# Mutations in a minibinder against a Coprobacillaceae heme-binding protein

The target was a heme-binding protein from Coprobacillaceae, possibly a single domain of it.

Target sequence: MFEYFNLQTAALIMDKIIDEAKYYNRPFAARIVYNNKIIRQCFVNSYNEESIKWLGRKERVCLETKHSSYFIFLDNIDTHNYNQMIFDEEYGLCGGSFPIFIKGVPAGAITVTGLRPHEDHQVIVKALEKLF

Starting binder sequence: MNKEELIKRVNAVMNDYEEKSTKPTDKEELKKFFLEFYAKLYKIFDERKNDLLKLKGKVGDKEFENLMRDSRNYRPDKLFKGQQMYQAVAKKL

Computed backbone of the complex, before any changes:
């Protein structure tokens, strides 16, 4: 979680995400939404047009639940509380979206796509661990 | 169960779901097949987890961590593939 968040913070996070993603050598996309605006978006290794839809779908899980999409995906395995997100194409119930909280207040999401569910999630976590 | 047996049992469940997914009359039947698939995979991975937990303290800590991590990551991969299969077929119904 963050004490403050600005465009420089978003740029640093994106740089570390790019560094992590290059390791996988796969088409990869990332975006950061803050206050309902896309403030950063990138494509790494190759462009994949489907990635834009997946970024939005994963992000929706994160923004609505205020949890990482991977947490909700894993929770649903045990609880079945989010099966509706599997059956509705507006959602992308899998790893790769992580919430932004500023002093405990939800403010956006960091979303990536292109890898296996756990790998997408870990790219974000590792990027944040290296900065904070 | 060992890793080879895990893969074999998971593939059998995936194949059964794929076969059933060619035959649904409506989305409700497809959801039923998906939920059955989901439950079968849950049981297989729960059994694998319990078998791996028996190795705690009997193998090196790093080896144990690697075995648990591989199983935890393999499960979401297969469940996610099942979700994608549901969505692809549901669009046609």
């Amino acid at each position: 979680m963050f004490e403050y968040f600005n465009l420089q913070t978003a740029a640093l996070i994106m740089d570390k995400i790019i560094d992590e993603a290059k390791y996988y050598n796969r088409p990869f996309a990332a975006r950061i939404v803050y206050n309902n605006k896309i403030i950063r978006q990138c494509f790494v290794n190759s462009y994949n047009e489907e990635s834009i839809k997946w970024l939005g779908r994963k992000e929706r899980v994160c923004l609505e639940t205020k949890h990482s999409s991977y947490f909700i995906f894993l929770d649903n395995i045990d609880t079945h509380n989010y099966n509706q997100m599997i059956f509705d194409e507006e959602y992308g119930l899998c790893g790769g979206s992580f919430p932004i909280f500023i002093k405990g207040v939800p403010a956006g999401a960091i979303t990536v796509t292109g890898l296996r569910p756990h790998e997408d999630h870990q790219v974000i976590v590792k990027a944040l661990e290296k900065l904070f | 169960m060992n890793k080879e047996e895990l893969i074999k049992r998971v593939n059998a469940v995936m194949n059964d779901y794929e076969e059933k997914s060619t035959k649904p009359t409506d989305k409700e039947e497809l959801k039923k097949f998906f939920l059955e698939f989901y439950a079968k995979l849950y049981k297989i991975f729960d059994e694998r987890k319990n078998d791996l937990l028996k190795l705690k303290g009997k193998v090196g800590d790093k080896e144990f961590e690697n075995l648990m991590r591989d199983s935890r990551n393999y499960r979401p991969d297969k469940l996610f593939k099942g979700q994608q299969m549901y969505q692809a077929v549901a669009k046609k119904l």

All structures and binding effects here were predicted, not measured, and experiments might show otherwise.

Variant 1. L79K put a lysine in the binder's third helix, where leucine had rested against target I77. This form was predicted to perform far worse than the starting sequence, which remained the working design. The lysine found no lasting partner, the binder shifted, and its Y38 lost hydrogen bonds to target N76 and I77. A charge probably suited this nonpolar spot poorly.

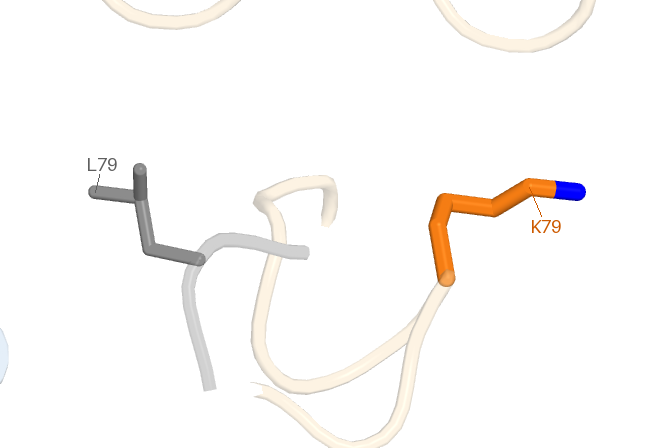
L79K, with the old binder laid onto the new pose, the old side chain gray and the new orange; target residues, blue in close-ups, are too distant to appear here. These views use one predicted model apiece and draw its polar contacts as dashes; the discussion ignores those that don't recur across predictions.

Variant 2. Q84Y/K91M changed two third-helix residues that had only grazed target W54 and E89, respectively. In summary, the prediction was a large setback. The binder could no longer be placed reliably on the target, so neither mutation could be singled out as the cause.

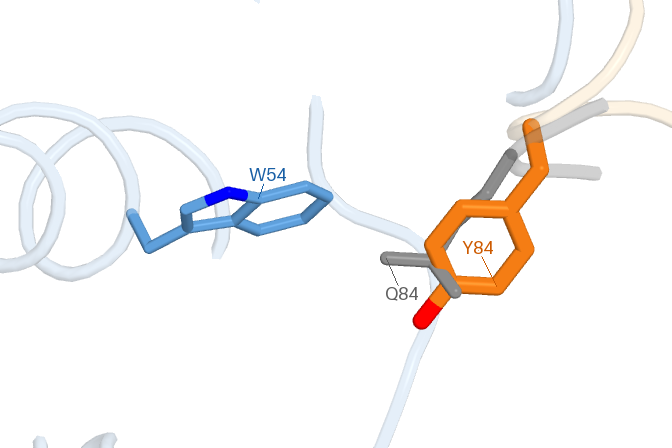
Q84Y beside target W54.

Variant 3. Y86W enlarged a third-helix aromatic residue that lay against target F87. The modelled binding was likely far looser than that of the working design. Tryptophan still met F87, while binder Y38 lost its hydrogen bond to target N76. The larger ring may have fitted badly, but the contacts did not explain so large a loss.

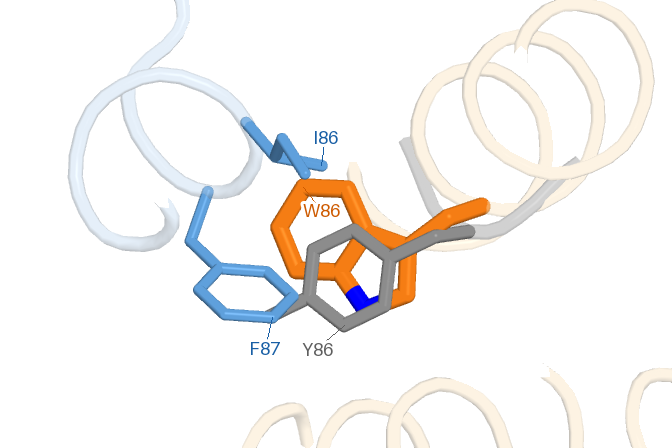
Y86W with target I86 and F87.

Variant 4. Y42L replaced a second-helix tyrosine that touched target I77 and D78 and hydrogen-bonded to the latter. Predicted binding improved greatly, and this became the working design. Leucine kept only the I77 contact, and binder Y38 lost its hydrogen bonds to target N76 and the I77 backbone. A compact nonpolar side chain beside I77 was apparently worth more than these bonds, perhaps because burying polar groups costs them their contact with water.

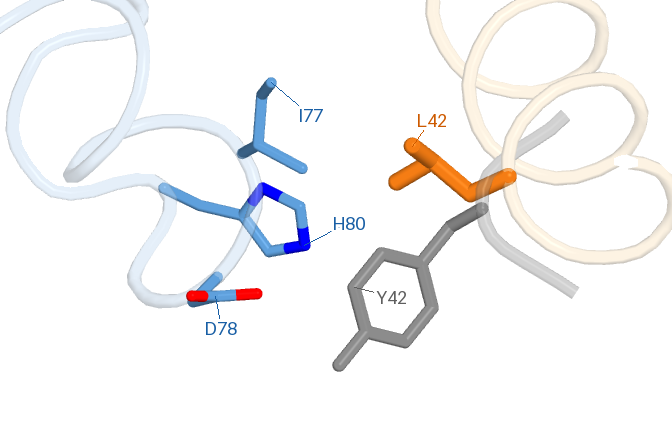
Y42L with target I77, D78 and H80.

Variant 5. R75E/Q83L altered the third helix, where R75 had leaned on target I77, and Q83 had touched target I86 and hydrogen-bonded to the backbone of target L93. The pair was expected to leave the binder far less able to bind. Glutamate made no stable contact, and leucine kept I86 but lost the hydrogen bond. Binder Y38 also parted from target I77 and H80. Either mutation could have been responsible.

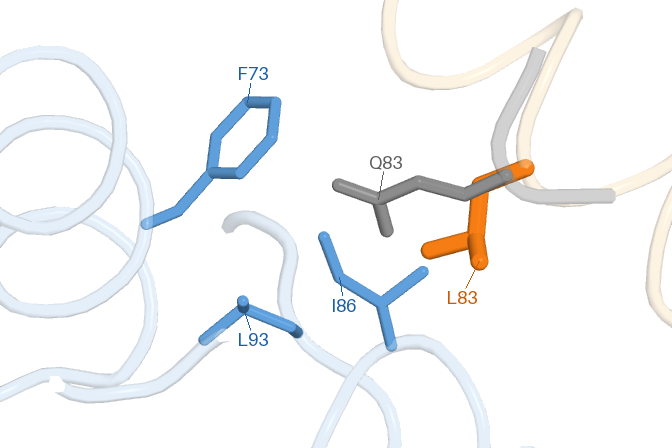
Q83L with target F73, I86 and L93.

Variant 6. Q83I changed only the glutamine that linked target I86 and the L93 backbone. The computed verdict was much weaker binding. Isoleucine retained I86, but its hydrocarbon side chain could not donate a hydrogen bond, a plausible reason for the loss. Binder Y38 also left target I77, and binder N73 lost a hydrogen bond to target H118.

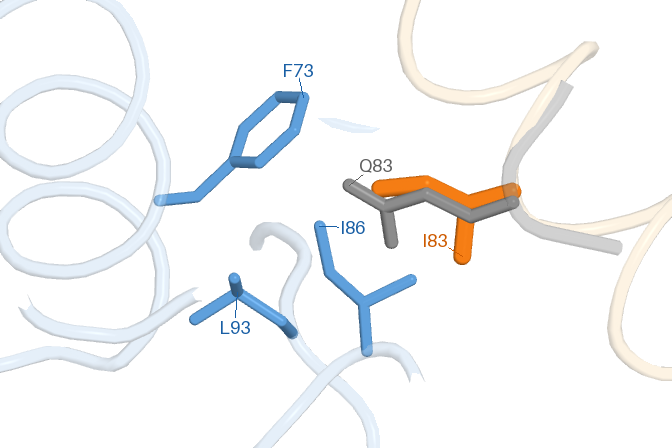
Q83I with target F73, I86 and L93.

Variant 7. F34K substituted lysine for a second-helix phenylalanine that sat against target I86 and F87. Against the target, this form was predicted to perform far worse than the working design. No dependable bound arrangement emerged. Trading a ring for a charge probably removed a hydrophobic anchor.

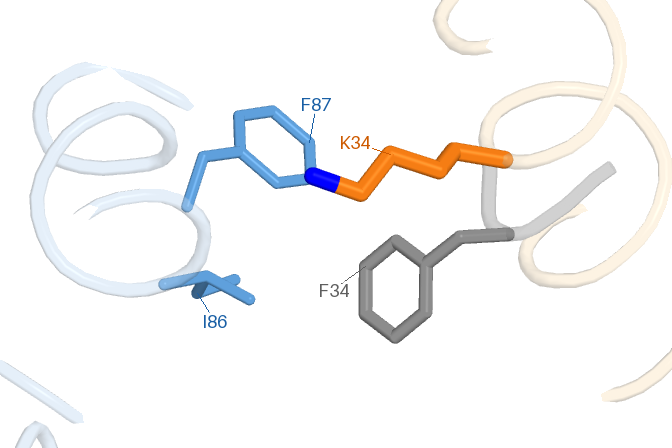
F34K, laid onto the earlier design's pose, with target I86 and F87.

Variant 8. F34S/K91R replaced the same ring on target I86 and F87, along with the lysine that skimmed target E89. The predicted result amounted to a large setback. Serine reached only F87, and binder Y38 moved from target I77 and H80 to I86 and F87. Arginine formed a salt bridge with target E50 but lay near the like charge of target K53. Loss of the ring was a reasonable suspect, given F34K, though this pair did not isolate it.

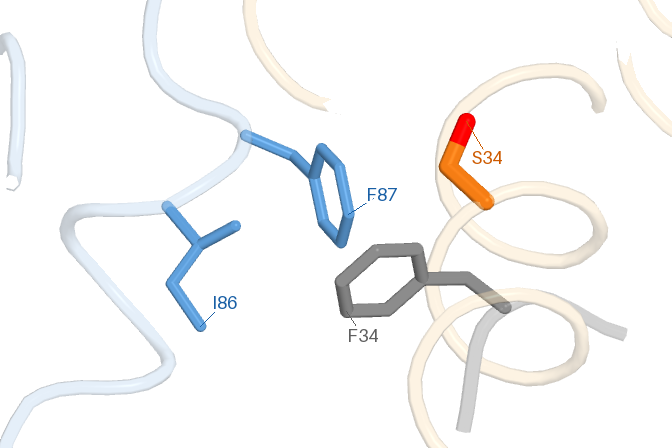
F34S with target I86 and F87.

Variant 9. N73H/Q83F exchanged two third-helix residues that hydrogen-bonded to target H118 and the L93 backbone, respectively. The modelled complex was likely far looser than that of the working design. Histidine still touched H118, and phenylalanine spread over target I86, G92 and L93, but both hydrogen bonds vanished. Binder Y38, L42 and R75 all left target I77. The added nonpolar contact seemingly could not repay these losses.

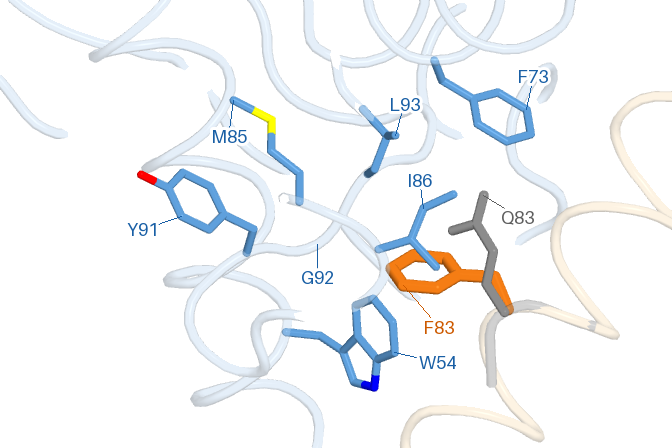
Q83F amid target residues including W54, F73, I86, G92 and L93.

Variant 10. Q83V put a small, branched residue in place of the glutamine that met target I86 and the L93 backbone. Computed binding worsened sharply. Valine kept only I86, binder Y38 lost target I77 and H80, and binder N73 lost its bond to target H118. The result suggested that excess bulk was not the main difficulty at this position.

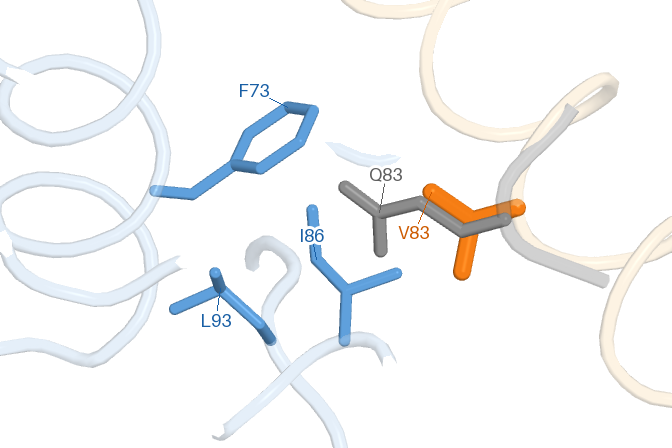
Q83V with target F73, I86 and L93.

Variant 11. Q83M placed a flexible side chain of similar length where glutamine had touched target I86 and bonded to L93. This variant was predicted to be far less able to bind. Methionine reached both residues without forming the hydrogen bond, and binder Y38 and N73 suffered the same losses as with Q83I. Reach alone apparently could not replace the amide.

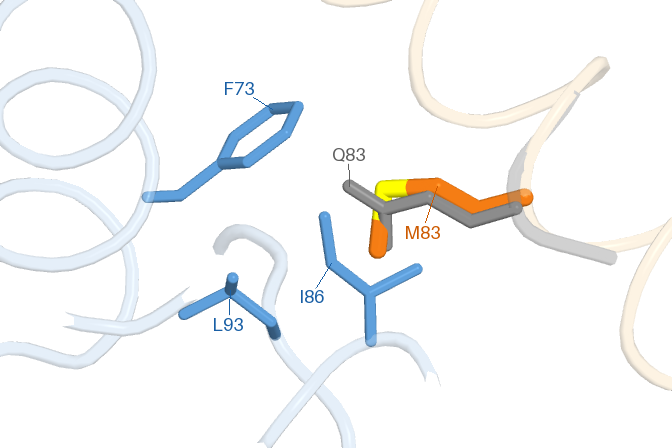
Q83M with target F73, I86 and L93.

Variant 12. K31V shortened a second-helix residue that lay against target F87. The verdict on predicted binding was plainly worse. Valine still touched F87, so the contacts offered no explanation, although lysine's long hydrocarbon stem may have covered the ring better.

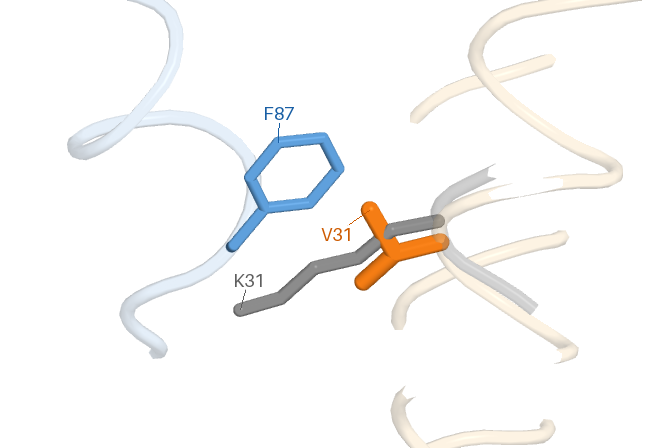
K31V beside target F87.

Variant 13. P76D replaced a third-helix proline that rested on target Y70 and F73. This form was predicted to perform better than the working design and succeeded it, with Y42L retained. Aspartate kept both contacts and added a hydrogen bond to Y70. Binder Y38 regained its bond to target N76, while binder N73 lost its bond to target H118. The gain plausibly came from pairing a carboxylate with the tyrosine hydroxyl.

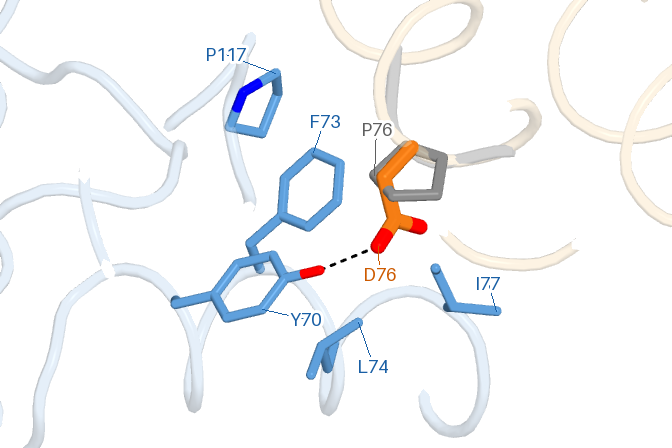
P76D with target Y70, F73, L74, I77 and P117.

Variant 14. K91E reversed a charge near the binder's C-terminus, where lysine had only brushed target E50 and E89. Overall, the predicted change was about neutral, and the mutation was not kept. Glutamate formed a salt bridge with target K53, and binder N73 recovered its bond to target H118. An ion pair at the rim probably gained little over contact with water.

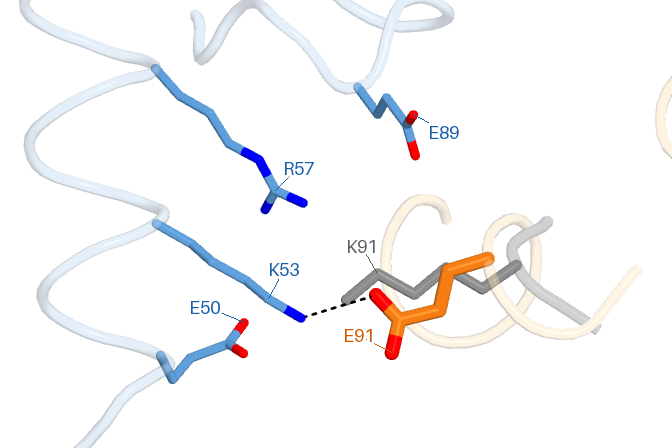
K91E with target E50, K53, R57 and E89.

Variant 15. F80M/Q84N changed a third-helix phenylalanine lodged among target W54, C94 and P117, and a glutamine that also touched W54. Modelled binding was likely on a par with the working design, which stayed unchanged. Methionine kept the ring's partners, whereas asparagine scarcely reached W54. The site appeared to accept a flexible hydrophobic residue, at least in this pairing.

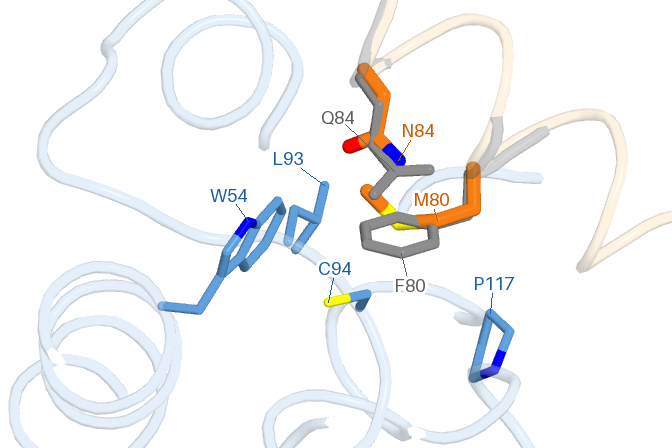
F80M/Q84N with target W54, L93, C94 and P117.

Variant 16. R72K/L79V altered a third-helix arginine with no lasting target contact and a leucine set against target F73 and I77. Predicted binding improved, and both mutations entered the working design. Lysine hydrogen-bonded to target Y70 and lay against target L74, while valine kept only F73. Binder D76 no longer pressed against Y70 but still bonded to it. The lysine's new contacts offered a likely reason, though neither mutation was tested alone.

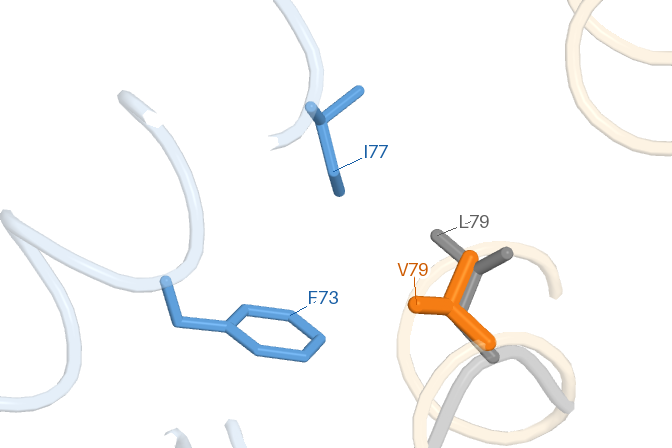
L79V with target F73 and I77.

The best design overall carried Y42L/R72K/P76D/L79V. It was predicted to bind far better than the start, with a confidently modelled interface.

Final binder sequence: MNKEELIKRVNAVMNDYEEKSTKPTDKEELKKFFLEFYAKLLKIFDERKNDLLKLKGKVGDKEFENLMRDSKNYRDDKVFKGQQMYQAVAKKL

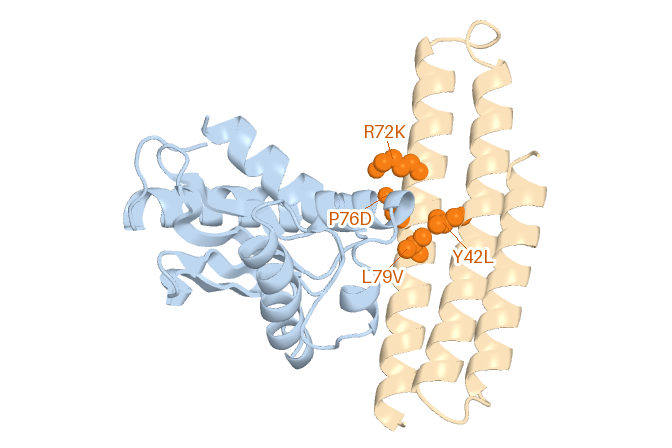
The whole final complex, with the target pale blue, the binder pale orange and side chains that differ from the start as orange spheres.

The predictions favored a binder whose second and third helices covered the target's nonpolar patches. Binder K31, F34, L35 and Y86 gathered around target F87, with phenylalanine preferred at 34, lysine over valine at 31, and tyrosine over tryptophan at 86. Beside target I77, leucine in place of tyrosine at binder position 42 gave the largest gain. Binder position 80 faced target W54, C94 and P117 with a hydrophobic side chain, either phenylalanine or, alongside Q84N, methionine.

They also favored a few well-placed polar groups on the binder: glutamine at 83 for the backbone of target L93, aspartate at 76 for target Y70, and lysine at 72 for the same tyrosine, in combination with valine at 79. The changes to avoid were nonpolar residues at 83, lysine at 34 or 79, and the Q84Y/K91M pair. An extra salt bridge from position 91 brought no predicted benefit.